# Shaping a nanobody against a DNA breaking-rejoining protein

The target, a DNA breaking-rejoining protein from Segatella salivae, or possibly one domain of it: MNKYILQKSSTRPNGWVLTDRENGIVITFDEGLFNESQNVTPLEDVSHTPQELARIMREMGEWVARYHGAICFKDTFVFEFSEDESELHLVRTKPPRWRLVLNRGEFDNIKLATSLRKAAEFLTKKVR

The starting binder, a nanobody: EVQLVESGGGLVQAGGSLRLSCVASGINVENSILAWYRQPPGNERDWVATIIKDWTRYADSVKGRFTVSRDNAKNTLYLQMNSLEPEDTATYYCWDLLSKIWGQGTLVTVSS

Predicted starting complex, target first:
Amino acid sequence: MNKYILQKSSTRPNGWVLTDRENGIVITFDEGLFNESQNVTPLEDVSHTPQELARIMREMGEWVARYHGAICFKDTFVFEFSEDESELHLVRTKPPRWRLVLNRGEFDNIKLATSLRKAAEFLTKKVR
Amino acid sequence: EVQLVESGGGLVQAGGSLRLSCVASGINVENSILAWYRQPPGNERDWVATIIKDWTRYADSVKGRFTVSRDNAKNTLYLQMNSLEPEDTATYYCWDLLSKIWGQGTLVTVSS
């Protein structure tokens, strides 16, 4: 089991609970509103300096955005990695909901990003 | 409204076993961060164990002797206490981290 536990909230409608079990910090947030709605609670007897807490929370946010971005942000389209990072997912978060799975294979990040940028340019190119 | 009701306390001889129950309402124990605390007579409340999904954490003083678990169908948290010692004498409380609600407590007395 990795350092982070993500689960639905038992007390907040559409809420989520993210736990860093190594540092003993719990963040709660509303689905789609990670940055706007988070509340932080330490586990039993856990104490951190403000600087340590800021680092812990930044790392928690980076992890959840990277692997679970679809529940963090209200954007219609978000990207997520699979936990082993073998796949990149483009997720449509609003109806009609779907997930496009891209096997990274041997692509380095630069080659993949270049290809995706070209696809975006193709889709947004104006036609007279 | 969140409510937690402990039961199962009593008098037990050293070396014995006891299982405590905490029945919850207003929350779903499956998705809750739940803990057991205890308050020895004349002392402050001490943390005993926590459960988050399949992850459990124990105070050093109870590791290997106590086991926390839950039954999601009954919405109930359990504390199995084995190899009880007189130092385990306390009122045991169930706690929900996110709602910050305590149960009323159940008294465990371990005689030598």

The site combines target strand residues, including Ile5, Gln7, Val17, Thr19, Val26 and Thr41, with loops carrying Ser10, Thr11, Arg21, Leu43 and Glu44. The nanobody meets it with three binding loops, CDR1, CDR2 and CDR3, and some framework. Numbering is sequential along each chain.

None of these binders has been made or tested, so every structure and binding effect is a prediction. Each trial applies one or more swaps to the reference, the best design so far.

## Trial 1

What does K53S do in CDR2? It is predicted to improve binding, and becomes the reference. The binder's Lys53 lies against target Ile5 and Gln7, while serine keeps only the Ile5 contact. Nearby, binder Arg57 gains contact with target Leu43. Removing a long, charged side chain may let the loop settle more comfortably.

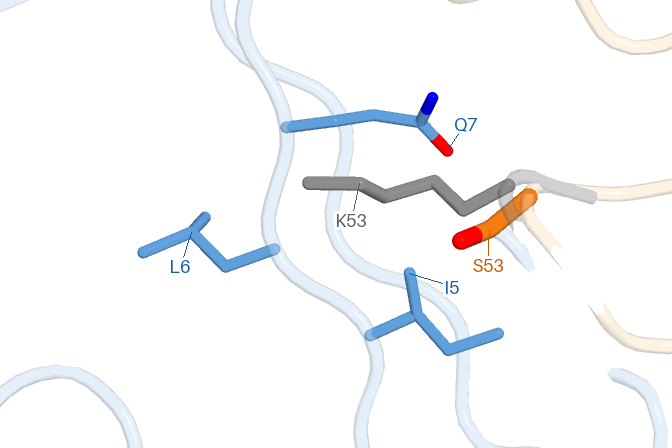
K53S beside target Ile5, Leu6 and Gln7, with the old side chain gray, the new one orange and target residues blue. Only one of the repeated predictions is pictured each time, with dashes for its possible hydrogen bonds; the discussion ignores those that don't recur across predictions.

## Trial 2

How does N28G+S32N+S99Y fare, across CDR1 and CDR3? It is expected to hurt, so the reference stays. Binder position 28 still only grazes target Ser10, Asn32 keeps serine's hydrogen bond to it, and Tyr99 rests against target Thr11.

Binder Asn31 gains backbone hydrogen bonds with Ser10 but loses one to target Gln7, and binder Arg57 loses its bond to the backbone of target Glu44. The gains around Ser10 and Thr11 may cost more elsewhere than they return.

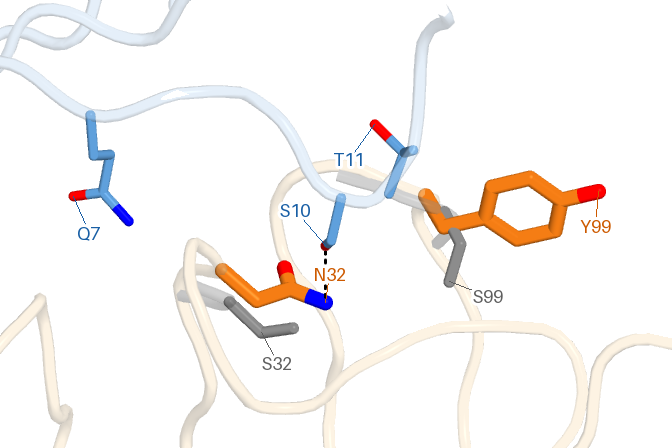
S32N and S99Y with target Gln7, Ser10 and Thr11.

## Trial 3

What follows from S53G+R57K+L98A? This set is predicted to impair binding severely, leaving no reliable placement on the target. In the reference, binder Ser53 touches target Ile5, Leu98 covers target Val17, and Arg57 holds target Glu44 through a salt bridge and a backbone hydrogen bond. Lysine keeps the charge but has fewer hydrogen-bonding options, and the other swaps remove packing surface. Any of them could be responsible.

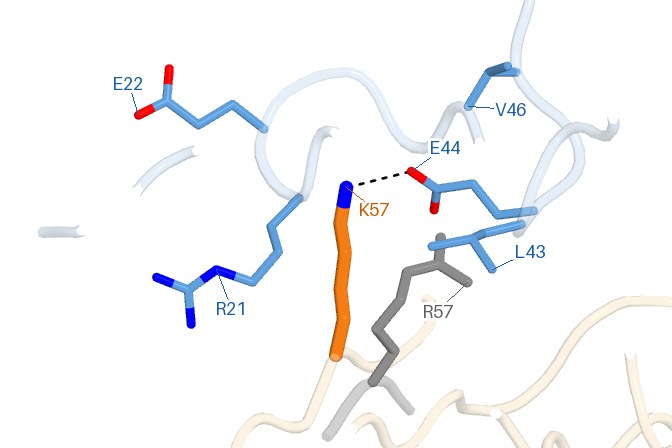
R57K near target Arg21, Leu43 and Glu44.

## Trial 4

What about I52F+S53K, side by side in CDR2? The pair is computed to be highly unfavorable, and the binding arrangement becomes uncertain. Binder Ile52 normally sits on target Leu43, and Ser53 on target Ile5. Since the starting design accommodates Lys53, suspicion falls on the phenylalanine ring, which may be too bulky here.

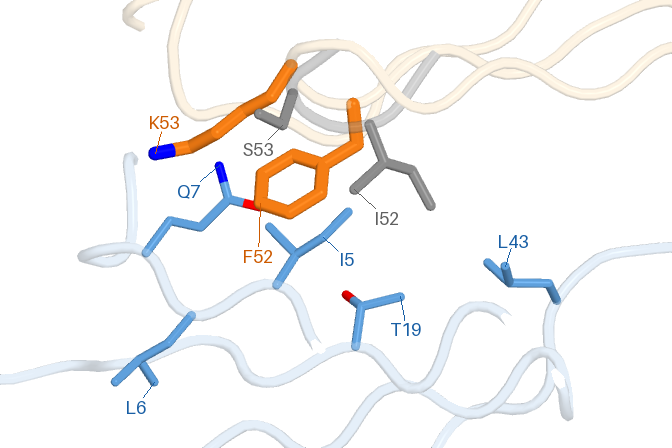
I52F and S53K laid onto the reference pose, with target Ile5, Gln7, Thr19 and Leu43.

## Trial 5

Where does N31M+T50H lead, in CDR1 and CDR2? It is expected to hurt badly, and no dependable complex emerges. Binder Asn31 touches target Ser10 and bonds through its backbone to target Gln7, while binder Thr50 hydrogen-bonds to target Glu44. Larger side chains could disturb either spot, and this trial cannot separate them.

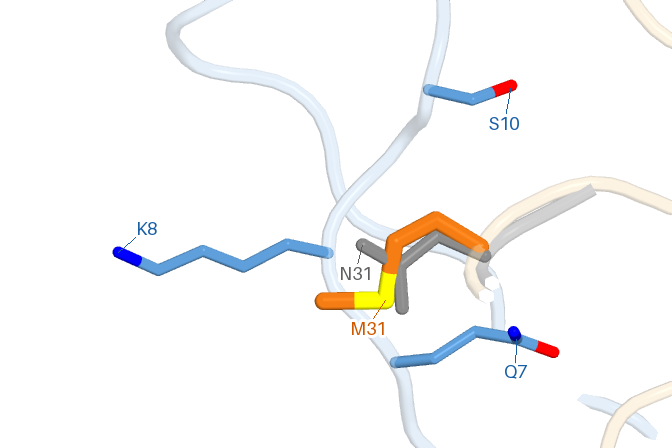
N31M laid onto the reference pose, with target Gln7, Lys8 and Ser10.

## Trial 6

How does the binder respond to S32H+W95N? The change is predicted to impair binding greatly, with the nanobody's position left in doubt. Binder Ser32 in CDR1 hydrogen-bonds to target Ser10, whereas Trp95 in CDR3 has no consistent target contact. Histidine may crowd the target loop, or losing tryptophan may alter the binder's own structure.

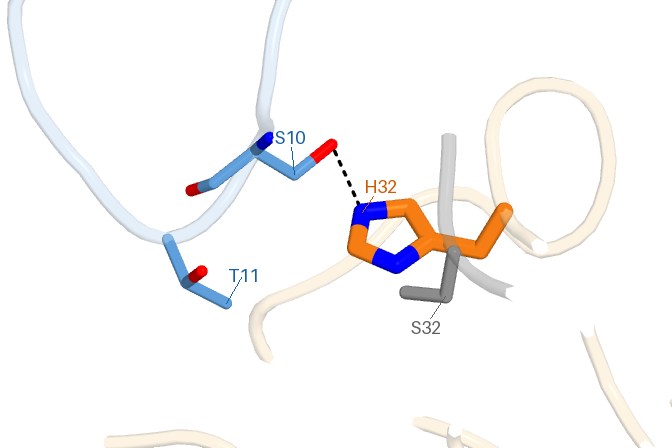
S32H beside target Ser10 and Thr11.

## Trial 7

What happens with S32D+S53I? It is computed to be unfavorable and is dropped. Binder Asp32 keeps the hydrogen bond to target Ser10 and adds packing, while position 53 trades target Ile5 for Gln7. As in trial 2, binder Arg57 loses its bond to the backbone of target Glu44, suggesting that the larger residues shift the fit.

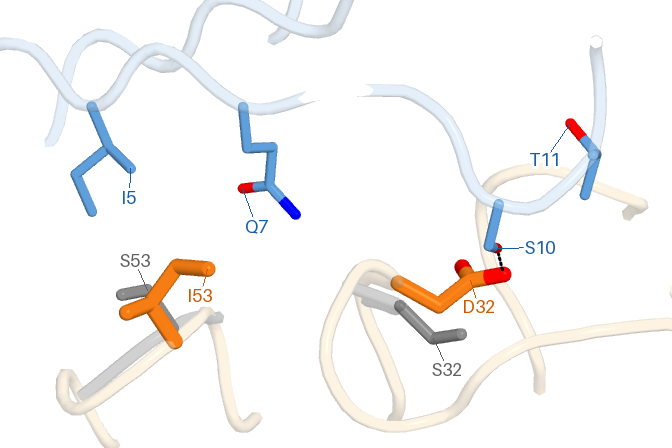
S32D and S53I with target Ile5, Gln7, Ser10 and Thr11.

## Trial 8

And S32A+L97F, in CDR1 and CDR3? This pair is expected to help, and it becomes the reference. Binder Ala32 gives up the hydrogen bond to target Ser10, so that bond appears dispensable. Binder Leu97 only brushes target Thr41 and Leu43, but phenylalanine presses against both and reaches Val26. Covering this largely nonpolar patch is a plausible benefit, although neither swap is tested alone.

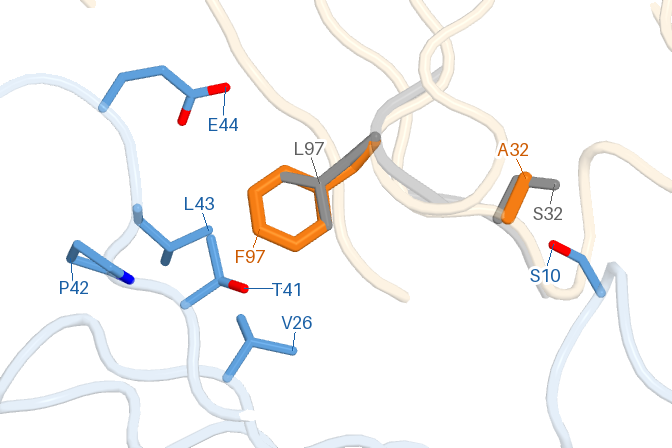
L97F and S32A with target Ser10, Val26, Thr41 and Leu43.

## Trial 9

What comes of N31L+W55Q? It is predicted to impair binding sharply, and yields no trustworthy pose. Binder Trp55 in CDR2 spreads across target Ile5, Arg21 and Leu43, a broad surface that polar glutamine is poorly suited to cover. Replacing binder Asn31 may also unsettle its contacts with target Gln7 and Ser10, so the cause remains shared or unknown.

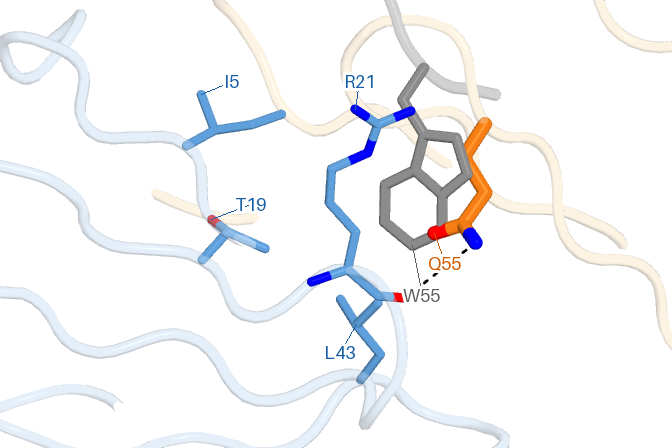
W55Q among target Ile5, Thr19, Arg21 and Leu43.

## Trial 10

What does N28I do by itself in CDR1? It is expected to hurt, and the reference stands. At binder position 28, asparagine and isoleucine alike only skim target Ser10. Elsewhere, binder Ile52 gains contact with target Ile5. These contacts do not explain the result.

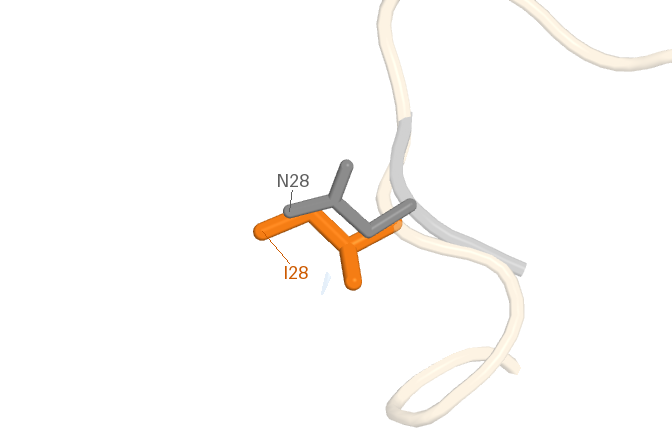
N28I, with no target residue near enough to be drawn.

## Trial 11

How does I52V compare? It is predicted to leave binding about the same, so isoleucine stays. Binder Ile52 rests on target Leu43, while valine, one carbon smaller, rests on target Ile5 and Thr19. Both are branched and nonpolar, and either seems to suit this hollow.

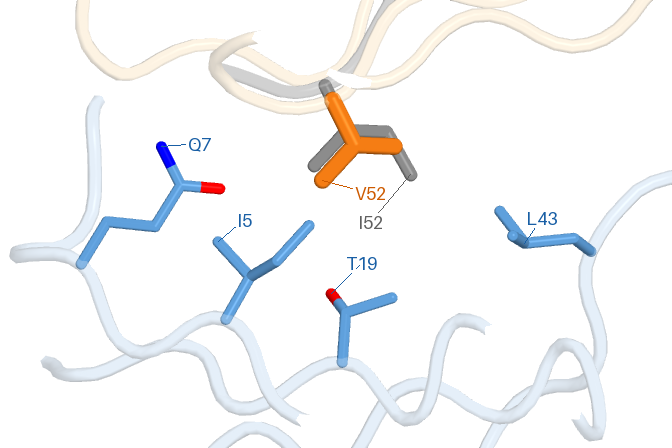
I52V among target Ile5, Gln7, Thr19 and Leu43.

## Trial 12

What is the effect of I33F+T50H+R57K? The trio is computed to be strongly unfavorable, with no credible docked structure. Binder Ile33 in CDR1 ordinarily covers target Val26, and binder Thr50 and Arg57 both bond to target Glu44. T50H and R57K have each appeared in another heavy predicted loss, but always with other swaps. The Glu44 bonds may be sensitive, or the new ring at 33 may not fit.

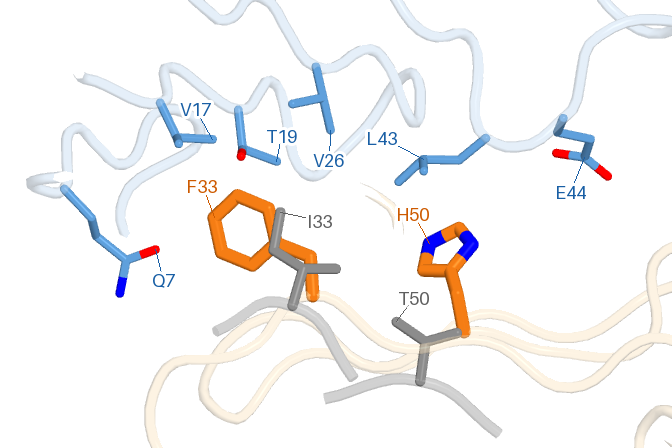
I33F and T50H with target Val26, Leu43 and Glu44.

## Trial 13

What does F97S do in CDR3? It is predicted to impair binding and is set aside. Binder Phe97 spans target Val26, Thr41 and Leu43, whereas serine makes no lasting contact. This single swap suggests that the position needs enough nonpolar bulk to reach the target.

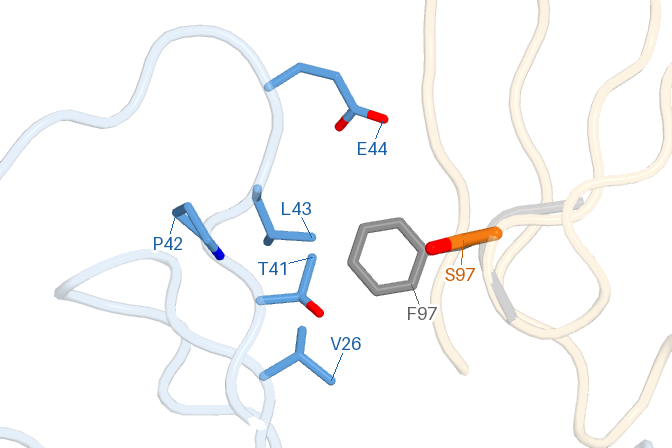
F97S facing target Val26, Thr41 and Leu43.

## Trial 14

And I52N, back in CDR2? It is expected to hurt greatly, and the complex can no longer be placed with confidence. Asparagine is close in size to binder Ile52, but brings a polar amide toward target Leu43, probably shedding water without finding good partners. Together with valine's neutral result and the phenylalanine trial, this points to a compact, nonpolar residue.

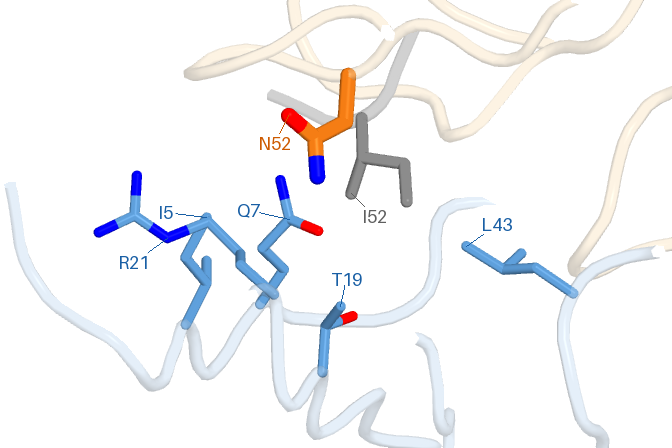
I52N with target Ile5, Thr19, Arg21 and Leu43.

## Trial 15

What does W95N do alone? It is computed to be roughly neutral, and the reference is kept. Binder Trp95 just brushes target Glu44, and asparagine has no regular contact. This makes S32H the likelier cause of the predicted loss in trial 6, though the reference has changed since then.

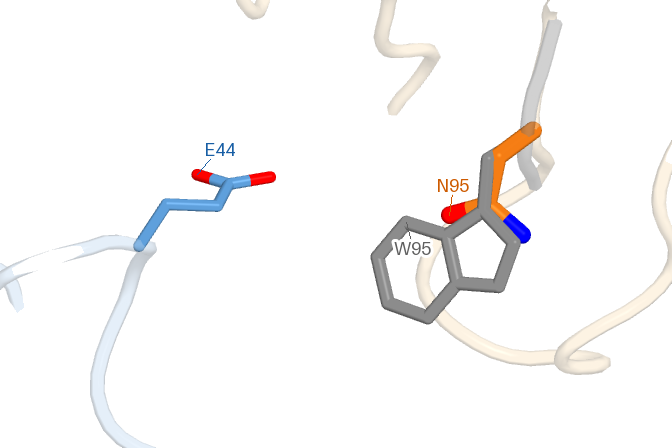
W95N near target Glu44.

## Trial 16

How does N28I+F97L+S99N turn out? It is predicted to improve binding, and takes over as the reference. Binder Ile28 now lies against target Ser10, and their backbones share a hydrogen bond. Binder Ile27, Asn31 and Leu98 gain contacts with target Thr11, Lys8 and Thr28, respectively. Binder Leu97 keeps only Thr41 of phenylalanine's three partners, and Asn99 lightly touches Ser10 and Thr11.

N28I alone is expected to hurt, so context evidently matters. The CDR3 swaps may let CDR1 sit closer to the target, but no one swap can take the credit.

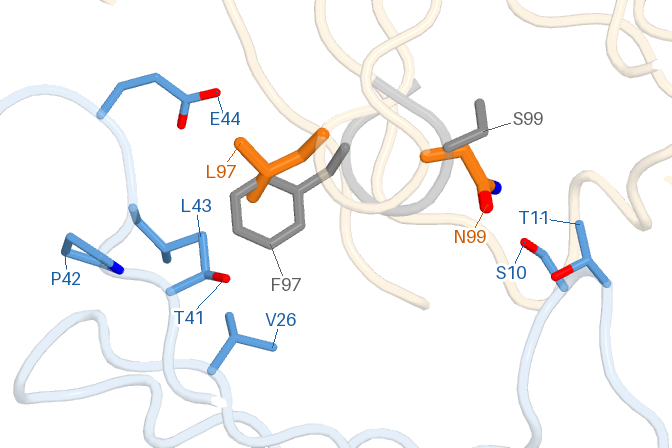
F97L and S99N with target Ser10, Thr11, Val26, Thr41 and Leu43.

## Trial 17

What results from A32Y+L97T? The pair is computed to be very unfavorable and is not kept. Binder Tyr32 reaches target Thr11, and binder position 97 leaves target Thr41 to hydrogen-bond with Glu44, which also gains contacts from binder Tyr37 and Trp95. Meanwhile, binder Ile28 loses its backbone bond to target Ser10, and Asn31 loses its packing on target Lys8 and Ser10. Tyrosine may push CDR1 away, while threonine offers less nonpolar surface.

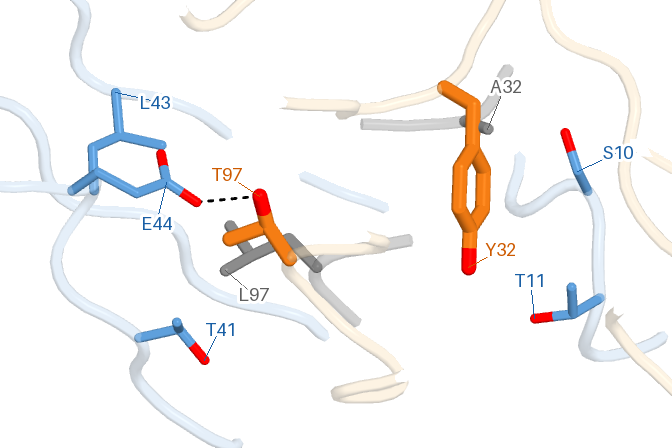
L97T and A32Y with target Ser10, Thr11, Thr41 and Glu44.

## Trial 18

What about N31K+L98I, in CDR1 and CDR3? It is expected to hurt, so the reference holds. Binder Lys31 lies along target Lys8, Ser9 and Ser10, but the backbone bond to target Gln7 disappears, and two positive side chains become neighbors. Binder Ile98 keeps target Thr28 but loses Val17, perhaps because it branches closer to the backbone. Either change could account for the result.

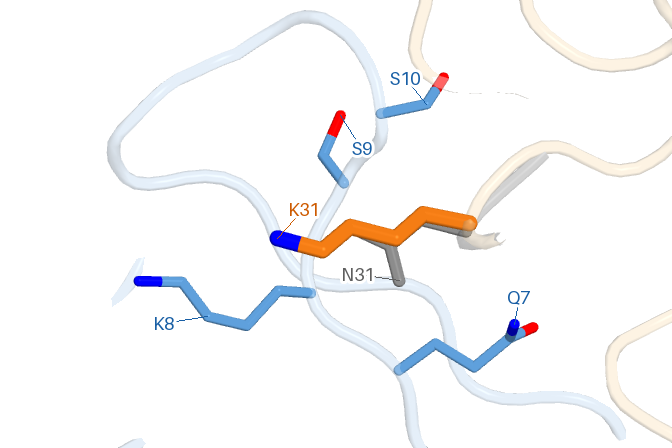
N31K beside target Gln7, Lys8, Ser9 and Ser10.

## The resulting design

The overall best comes from trial 16 and carries N28I+S32A+K53S+S99N, with position 97 back at leucine. It is predicted to improve binding greatly over the start, although confidence in its interface is only moderate.

Its sequence: EVQLVESGGGLVQAGGSLRLSCVASGIIVENAILAWYRQPPGNERDWVATIISDWTRYADSVKGRFTVSRDNAKNTLYLQMNSLEPEDTATYYCWDLLNKIWGQGTLVTVSS

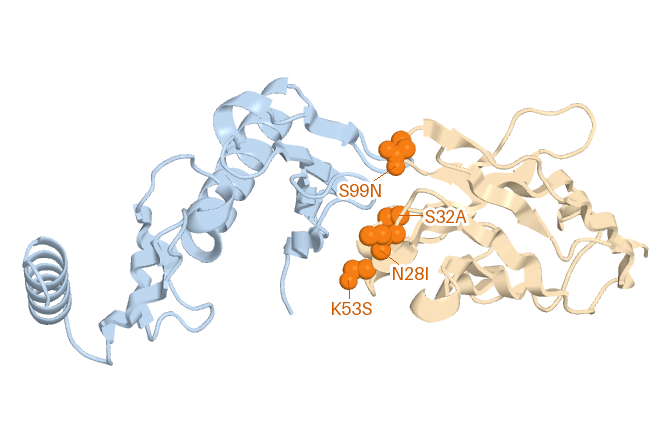
The final complex, with the target pale blue, the binder pale orange and side chains that differ from the start as orange spheres.

## What this target wants

The predictions favor nonpolar cover for the target's strands and Leu43. On the binder, that means isoleucine or valine at 52, leucine or phenylalanine at 97, and keeping Ile33 on target Val26, Trp55 across target Ile5, Arg21 and Leu43, and Leu98 on target Val17 and Thr28.

They also favor two polar anchors. Binder Thr50 and Arg57 bond to target Glu44, with framework Trp47 alongside, and the backbones of binder Ile28 and Asn31 bond to target Ser10 and Gln7. Small residues at binder positions 32 and 53 appear to leave room for this fit, while position 95 seems tolerant.

The clearest things to avoid are a polar amide at 52 and a small polar side chain at 97. Rings at 32 or 52, and replacements at 31, 33, 50, 55, 57 or 98, also accompany predicted losses, though only in combined swaps.